# Side-chain swaps in a nanobody against a glutamyl-tRNA amidotransferase

A histidine sits among the aliphatic and acidic residues of a helix-and-strand surface on the target, a glutamyl-tRNA amidotransferase from Paraburkholderia. The binder designed against this surface was a nanobody (VHH).

Target sequence, possibly one domain of the protein: MTDSRSRSASTMRRDQRYQPHTTDSYRSPARVQGGTGCRECGAVYENGRWTWSANAEHTSQLVCPACRRILEHAPAGELWLESGAYLVAHHDEVVSLLRHESANEEKRHALERLMNIEEEAEGIRVTTTGPHTLRRLSEALVRAHHGHLSIEYRDGEGVLRARWSRQ

Starting nanobody: QVQLQESGGGLVQAGGSLRLSCAASGNSSRFYVMGWYRQAPGKEREFVAAIDLAGNAGYADSVKGRFTISRDNAKNTVYLQMNSLKPEDTAVYYCASSGPRYWGQGTQVTVSS

The predicted pose of the binder on its target:
């Protein structure tokens, strides 16, 4: 079944290799009416954007792009924190920073959310519904905890990936 | 329910050694990071050392070179070998887990001059 729908540094010296996917299957459908709400999270489509608008009334129901990514386990951003002495010693501070920064980004941009923070044996995997949240988390992490960060975007995949480590 | 049980505390003279143990038991008792914090009278609890499932260890600067953390994943037990102990190491030592956070009840370490 088709789900279609029938249209980046300051204190880091990094070359950002971001090559946006030219067609994003998780974009809002072109014909979404203003006032349409997401039946999963309640975000409302107004003025070409999904927002947390205070208008309690909305006339139609879709699943917004962020909720679709969450339901389908299809992140738009992935940040890998390599485990090591620093991360082990500062684990709670790092996780708390990521949760705080993602919550702030979600308030400002309804489709930009933290999906998951998963602790694995060799590190921590962080997934987001949008690439902007991934960039914000990566920047906040380097600002607060320094270390080495690399970011890349693989054409055709539609996922912005970052890796962070500190000794 | 998860329980963290510390053991191995006691009284020791400066320059001496102690080995603390912390066993985790209960549902979901395999944690990515386990470690030790300590609290001296009148002070805030402070980080001492932690270790992940792969054996990566992190230490507070005040204990580097003197303390060694290790873990036995089959027993869900973490150990803190404390060498060259100083009076300022005197504190209640607490075992802690990450994701989710649990605390042990603490074990007293007293280092006399």
């Amino acid at each position: 079944m088709t789900d279609s729908r029938s249209r980046s540094a300051s204190t880091m010296r990094r070359d950002q290799r971001y090559q946006p996917h030219t067609t994003d299957s998780y974009r809002s459908p072109a014909r979404v009416q203003g006032g349409t709400g997401c039946r999963e999270c309640g975000a409302v489509y107004e003025n070409g954007r999904w927002t947390w608008s205070a208008n309690a009334e909305h006339t139609s129901q879709l699943v917004c792009p962020a909720c679709r990514r969450i339901l389908e386990h299809a992140p738009a951003g992935e940040l890998w924190l390599e485990s090591g002495a620093y991360l082990v010693a500062h684990h709670d501070e790092v996780v708390s920073l990521l949760r705080h920064e993602s919550a702030n980004e979600e308030k400002r941009h309804a489709l930009e959310r933290l999906m998951n923070i998963e602790e694995e044996a060799e590190g921590i995997r962080v997934t987001t519904t949008g690439p902007h949240t991934l960039r914000r988390l990566s920047e906040a992490l380097v600002r607060a905890h320094h270390g080495h960060l690399s970011i890349e975007y693989r054409d055709g995949e539609g996922v912005l990936r970052a890796r962070w480590s500190r000794q | 329910q998860v329980q963290l049980q510390e053991s191995g505390g006691g009284l020791v003279q400066a320059g001496g050694s102690l080995r603390l143990s912390c066993a985790a038991s209960g549902n979901s008792s395999r944690f990515y990071v386990m470690g030790w914090y300590r609290q001296a009278p009148g002070k805030e609890r402070e980080f001492v050392a932690a270790i992940d499932l792969a054996g990566n260890a992190g230490y507070a600067d005040s204990v580097k070179g003197r303390f060694t953390i290790s873990r036995d994943n089959a027993k869900n037990t973490v150990y803190l070998q404390m060498n060259s102990l100083k009076p300022e190491d005197t504190a209640v030592y607490y075992c802690a887990s990450s994701g989710p956070r649990y605390w042990g009840q603490g074990t007293q370490v007293t280092v006399s001059s």

All structures and effects on binding were computed rather than measured, and reflect a prediction model's assessment of the interface. In each round a script made one or two swaps in the best nanobody so far, called the reference. Residues are numbered sequentially along each chain, not by an antibody scheme.

## 1. Positions 50 and 57

Swapping alanine 50 to arginine and alanine 57 to valine, both in CDR2, gave a design that ranked far lower than the start. The alanines had only grazed the target helix, at Val88 and Ala85 respectively. The variant could not be placed reliably, so its contacts were unknown. Larger side chains may have crowded the helix, but neither swap could be blamed individually.

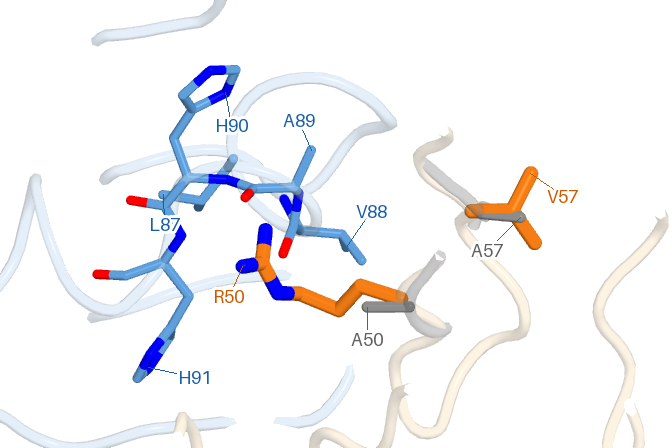
Alanine 50 to arginine and alanine 57 to valine, overlaid on the earlier pose near target Leu87 through His91, with old side chains gray, new ones orange and target residues blue. Each close-up shows one of several predicted models, with close polar atoms joined by dashes; only those that persist from model to model count as bonds in the text.

## 2. Positions 56 and 58

Asparagine 56 to leucine with glycine 58 to phenylalanine, also in CDR2, was predicted to be very harmful. In the reference, Asn56 rested against target Gly84, while Gly58 skimmed target Ala85, Val88 and Ala89. No dependable binding mode emerged for the variant. A phenyl ring may not have fitted where there had been no side chain, although the leucine could also have contributed.

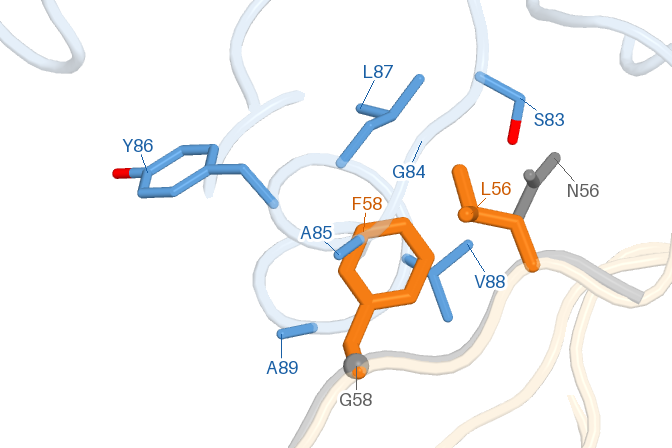
Asparagine 56 to leucine and glycine 58 to phenylalanine, overlaid on the earlier pose beside target Ser83 through Ala89.

## 3. Position 58

On its own, glycine 58 to lysine was computed to be strongly unfavorable. The glycine's light contact with the target helix gave way to an uncertain placement of the whole nanobody. With round 2, this suggested that the position needed glycine's small size or its backbone freedom.

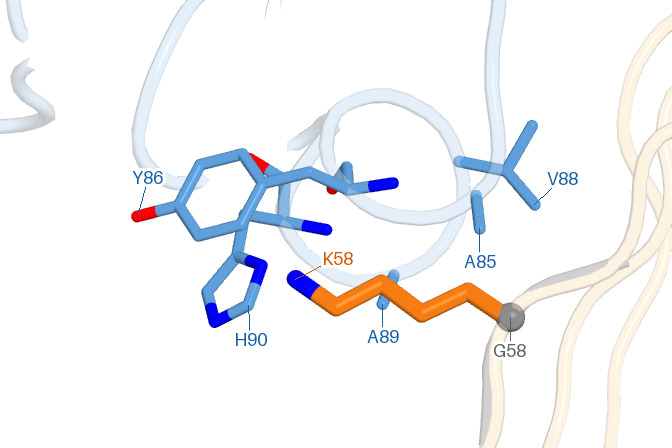
Glycine 58 to lysine, superimposed on the earlier pose near target Ala85, Val88 and Ala89.

## 4. Positions 33 and 54

With valine 33 to phenylalanine in CDR1 and alanine 54 to proline in CDR2, the design ranked higher and became the reference. Val33 had scarcely reached target Val88, whereas Phe33 packed against target Val88, His91, Glu119 and Ile124, spanning helix and strands. Pro54 settled against target Ala121, which the alanine had only brushed.

Nearby, binder Ala50 gained packing with target Val88. Binder Tyr32 picked up target Ala121, but lost its hydrogen bond to target Ser83 and its packing with His91 and Ile124. The new ring plausibly filled a hollow too deep for valine, though the two swaps were not tested separately.

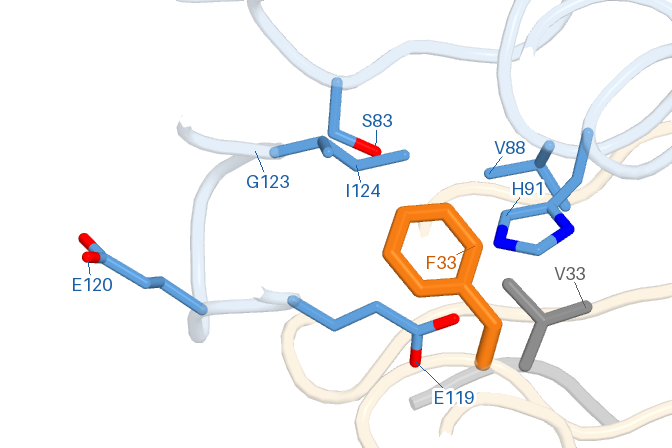
Valine 33 to phenylalanine among target Val88, His91, Glu119 and Ile124.

## 5. Position 98

Serine 98 to arginine, in CDR3, ranked lower than the reference. The serine had hydrogen-bonded to target Glu119, while the arginine bonded to the backbone of target Val88 and lay against His91. Binder Phe33 lost its packing with target His91 and Ile124, as did binder Ala50 with target Val88. The long side chain appeared to make its contacts at its neighbors' expense.

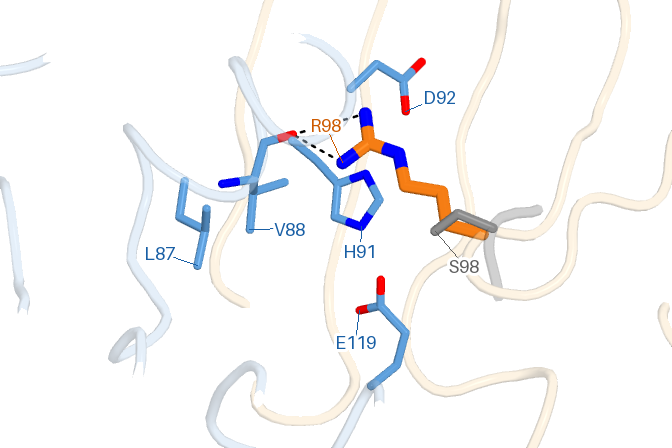
Serine 98 to arginine with target Val88, His91, Asp92 and Glu119.

## 6. Positions 32 and 98

Combining tyrosine 32 to asparagine in CDR1 with serine 98 to arginine was computed to be unfavorable. Tyr32 had lain along target Glu119, Glu120 and Ala121, and Asn32 traded this for a hydrogen bond to the Glu119 backbone. Arg98 repeated its round 5 contacts and added a salt bridge to target Asp92, but binder Phe33 and Ala50 lost the same packing as before. The added charge pair apparently did not offset the losses.

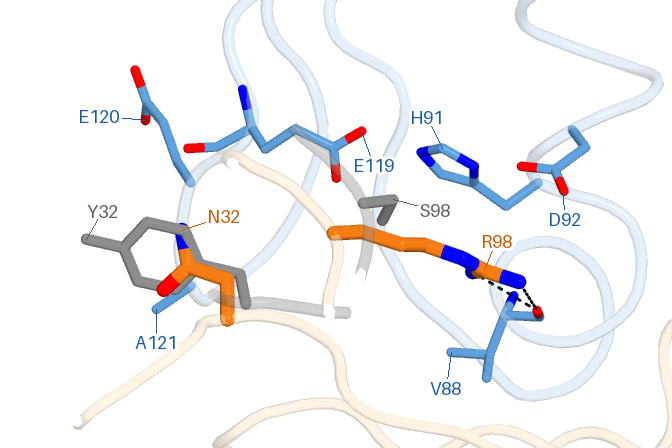
Tyrosine 32 to asparagine and serine 98 to arginine with target Val88, His91, Asp92 and Glu119.

## 7. Positions 52 and 59

The CDR2 swaps aspartate 52 to serine and tyrosine 59 to methionine together ranked far lower. Asp52 had hydrogen-bonded to target Ser83 and packed against Val88, whereas Tyr59 made only glancing contact with target Ala89. The variant had no trustworthy pose. A serine too short to keep the hydrogen bond was one plausible cause, but the methionine could not be ruled out.

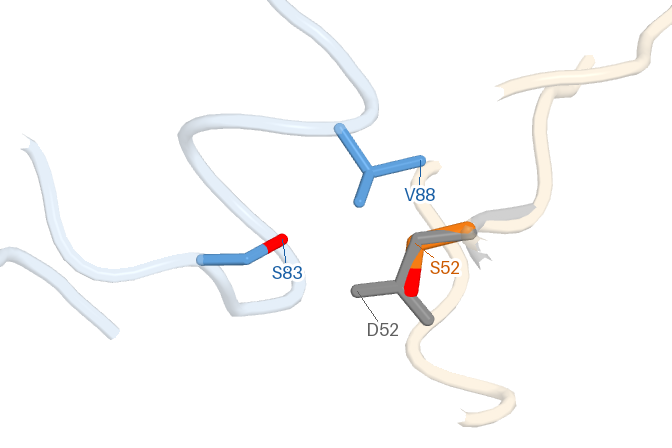
Aspartate 52 to serine, overlaid on the earlier pose beside target Ser83 and Val88.

## 8. Positions 32 and 99

Tyrosine 32 to asparagine with glycine 99 to aspartate, in CDR3, left the ranking about the same, and the reference stood. Asn32 kept the packing with target Glu119 and Glu120, gave up Ala121 and hydrogen-bonded to the Glu120 backbone. Gly99 had made a backbone hydrogen bond to target Glu119. Asp99 instead packed against that glutamate, bringing like charges close. Gains and costs may have cancelled, or both may have been small.

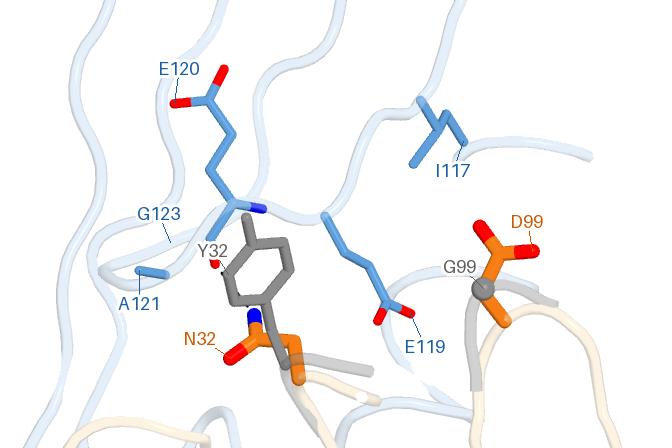
Tyrosine 32 to asparagine and glycine 99 to aspartate near target Ile117, Glu119 and Glu120.

## 9. Position 30

Arginine 30 to leucine, in CDR1, was predicted to be harmless but no improvement, and was not kept. Neither side chain engaged the target consistently, which probably explained why removing the charge mattered little. Binder Ser98 gained packing with target His91 without a clear benefit.

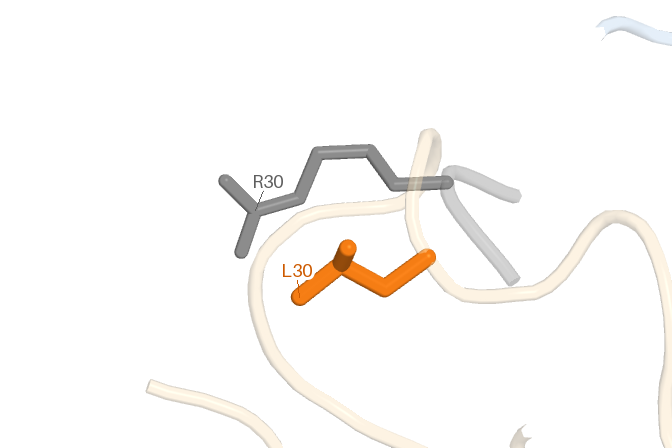
Arginine 30 to leucine, with no target residue near enough to draw.

## 10. Positions 32 and 98

The pairing of tyrosine 32 to proline with serine 98 to arginine was predicted to be harmful. Pro32 stayed against target Glu119 and Glu120 but not Ala121. Arg98 gave up the serine's bond to target Glu119, packed against His91, and hydrogen-bonded to both His91 and the Val88 backbone. Binder Phe33 lost target Ile124, binder Ala50 lost target Val88, and binder Gly99 lost its backbone bond to target Glu119. Disturbed packing had accompanied each Arg98 variant, pointing to the arginine as the likely cause.

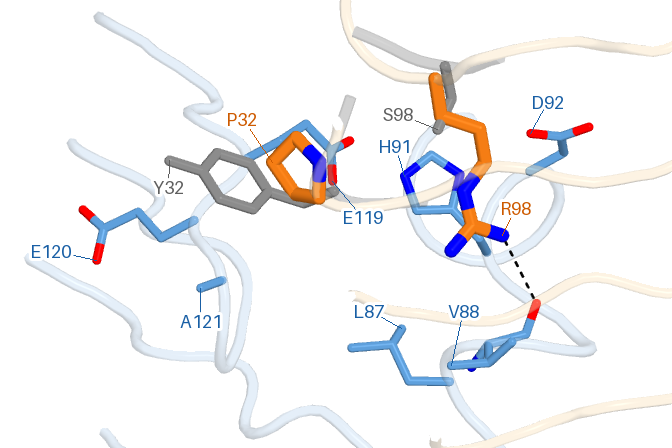
Tyrosine 32 to proline and serine 98 to arginine with target Val88, His91, Glu119 and Glu120.

## 11. Position 32

Made alone, tyrosine 32 to proline was computed to be favorable and was carried forward. Pro32 retained the tyrosine's packing with target Glu119 and Glu120 and dropped Ala121, so the contacts did not explain the gain. Proline restricts the backbone and may have steadied CDR1 next to binder Phe33. The result also tied the decline in round 10 to the arginine.

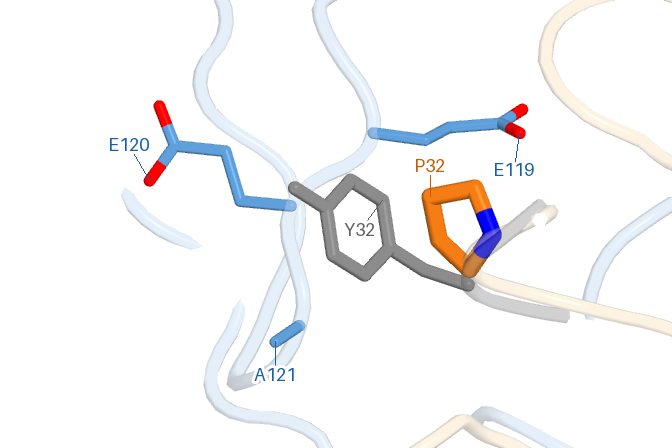
Tyrosine 32 to proline beside target Glu119, Glu120 and Ala121.

## 12. Positions 32 and 98

Changing proline 32 to phenylalanine and serine 98 to glycine was predicted to be severely harmful. In the reference, Pro32 lay against target Glu119 and Glu120, and Ser98 hydrogen-bonded to target His91 and Glu119. The variant's position on the target was unresolved. Both swaps could have loosened their loops, and glycine also removed a bonding hydroxyl, but their effects could not be separated.

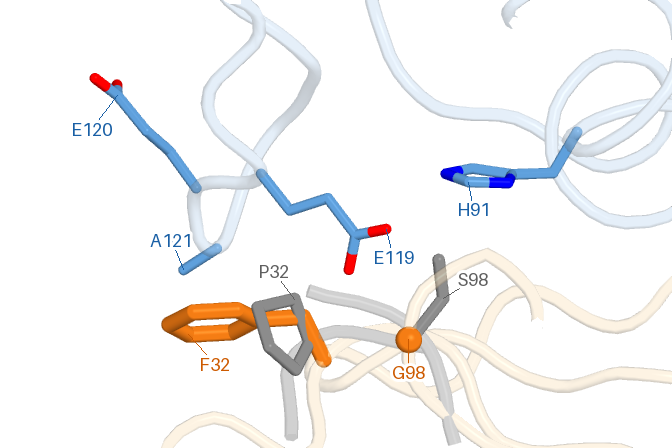
Proline 32 to phenylalanine and serine 98 to glycine with target His91 and Glu119 through Ala121.

## 13. Position 33

Phenylalanine 33 to tyrosine ranked about level with the reference and was not adopted. The ring still packed against target Val88, His91, Glu119 and Ile124, and its hydroxyl added a hydrogen bond to target Ser83. Aromatic packing seemed to be what mattered, with the new bond perhaps only repaying the cost of taking the hydroxyl out of water.

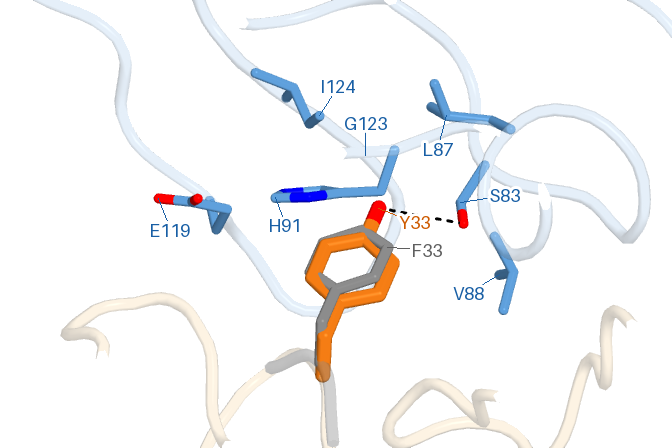
Phenylalanine 33 to tyrosine among target Ser83, Val88, His91, Glu119 and Ile124.

## 14. Positions 57 and 99

Alanine 57 to glycine together with glycine 99 to leucine was predicted to be helpful, and both entered the reference. Like the alanine, Gly57 only brushed target Ala85 and Val88. Leu99 preserved the backbone hydrogen bond to target Glu119 and added packing with His91, Val95, Ile117 and Glu119. Binder Ser98 also came to rest against target His91. Covering the nonpolar patch between helix and strand was a plausible source of the gain, although no variant isolated the leucine.

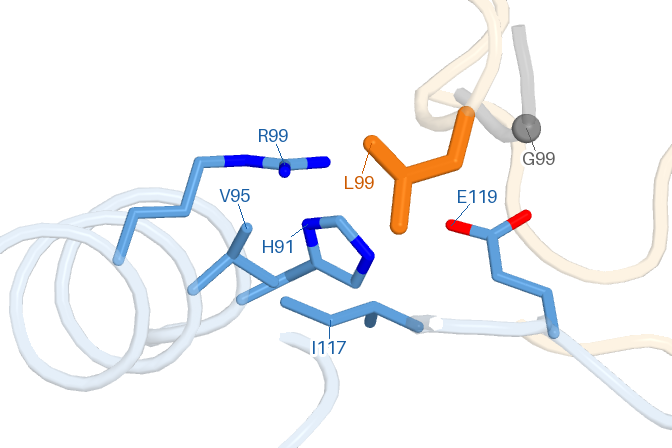
Glycine 99 to leucine with target His91, Val95, Ile117 and Glu119.

## 15. Positions 56 and 98

A variant carrying asparagine 56 to tyrosine and serine 98 to aspartate ranked far lower. In the reference, Asn56 lightly touched target Gly84, Ala85 and Val88, and Ser98 leaned on target His91. No reliable complex was obtained for the variant. The tyrosine may have been too bulky, or the aspartate may have been repelled by target Asp92 and Glu119.

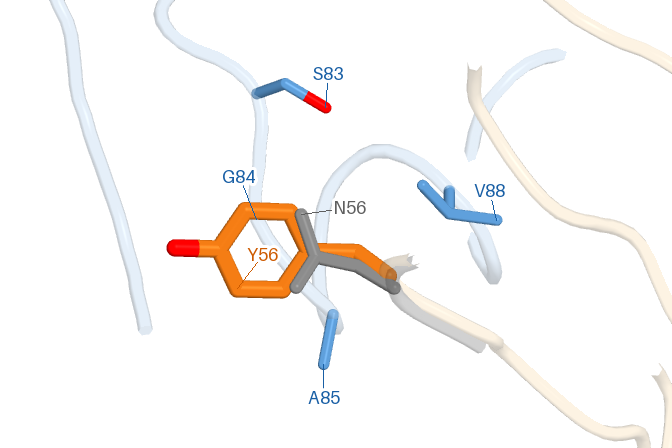
Asparagine 56 to tyrosine near target Ser83, Gly84, Ala85 and Val88.

## 16. Position 59

Tyrosine 59 to phenylalanine was computed to be roughly neutral, leaving the reference unchanged. Either ring made only marginal contact with target Ala89, so the hydroxyl appeared dispensable.

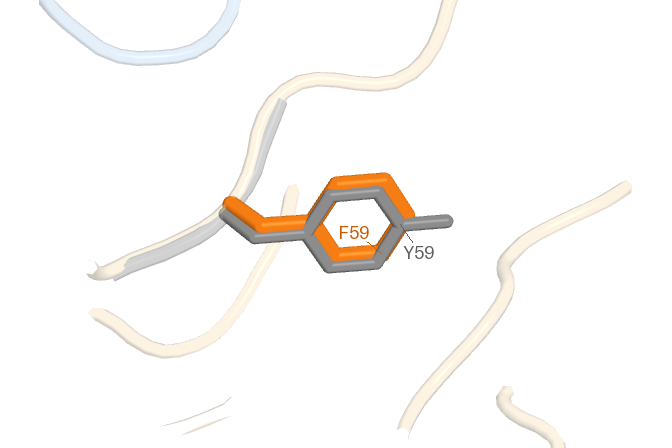
Tyrosine 59 to phenylalanine, with no target residue within drawing range.

## The resulting design and what the predictions favored

The best design came from round 14 and ranked far higher than the start. It carried tyrosine 32 to proline, valine 33 to phenylalanine, alanine 54 to proline, alanine 57 to glycine and glycine 99 to leucine, and its interface was predicted with confidence.

Final nanobody: QVQLQESGGGLVQAGGSLRLSCAASGNSSRFPFMGWYRQAPGKEREFVAAIDLPGNGGYADSVKGRFTISRDNAKNTVYLQMNSLKPEDTAVYYCASSLPRYWGQGTQVTVSS

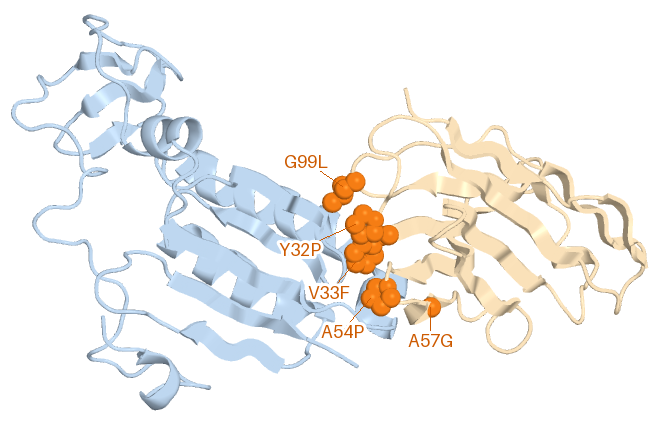
The whole final complex, with the target pale blue, the binder pale orange and side chains that differ from the start as orange spheres.

The predictions favored a binder that filled the space between the target's helix and strands, around His91 and Glu119. An aromatic ring at binder position 33, phenylalanine or tyrosine, covered target Val88 and Ile124, while leucine at 99 reached target Val95 and Ile117. Proline was preferred at binder position 32, and binder Leu53 and Pro54 lay against target Ala121. Polar contacts completed the modelled interface: binder Asp52 bonded to target Ser83, and target Asp92 received a hydrogen bond from binder Tyr37 and a salt bridge from binder Arg101.

The predictions also favored keeping serine at binder position 98 and glycine at 58. They disfavored arginine at 98, despite its added contacts, and lysine at 58. On the weaker evidence of paired swaps, they argued against glycine or aspartate at 98, the loss of Asp52, and added bulk at 50, 56 or 57, where CDR2 ran close to the target helix.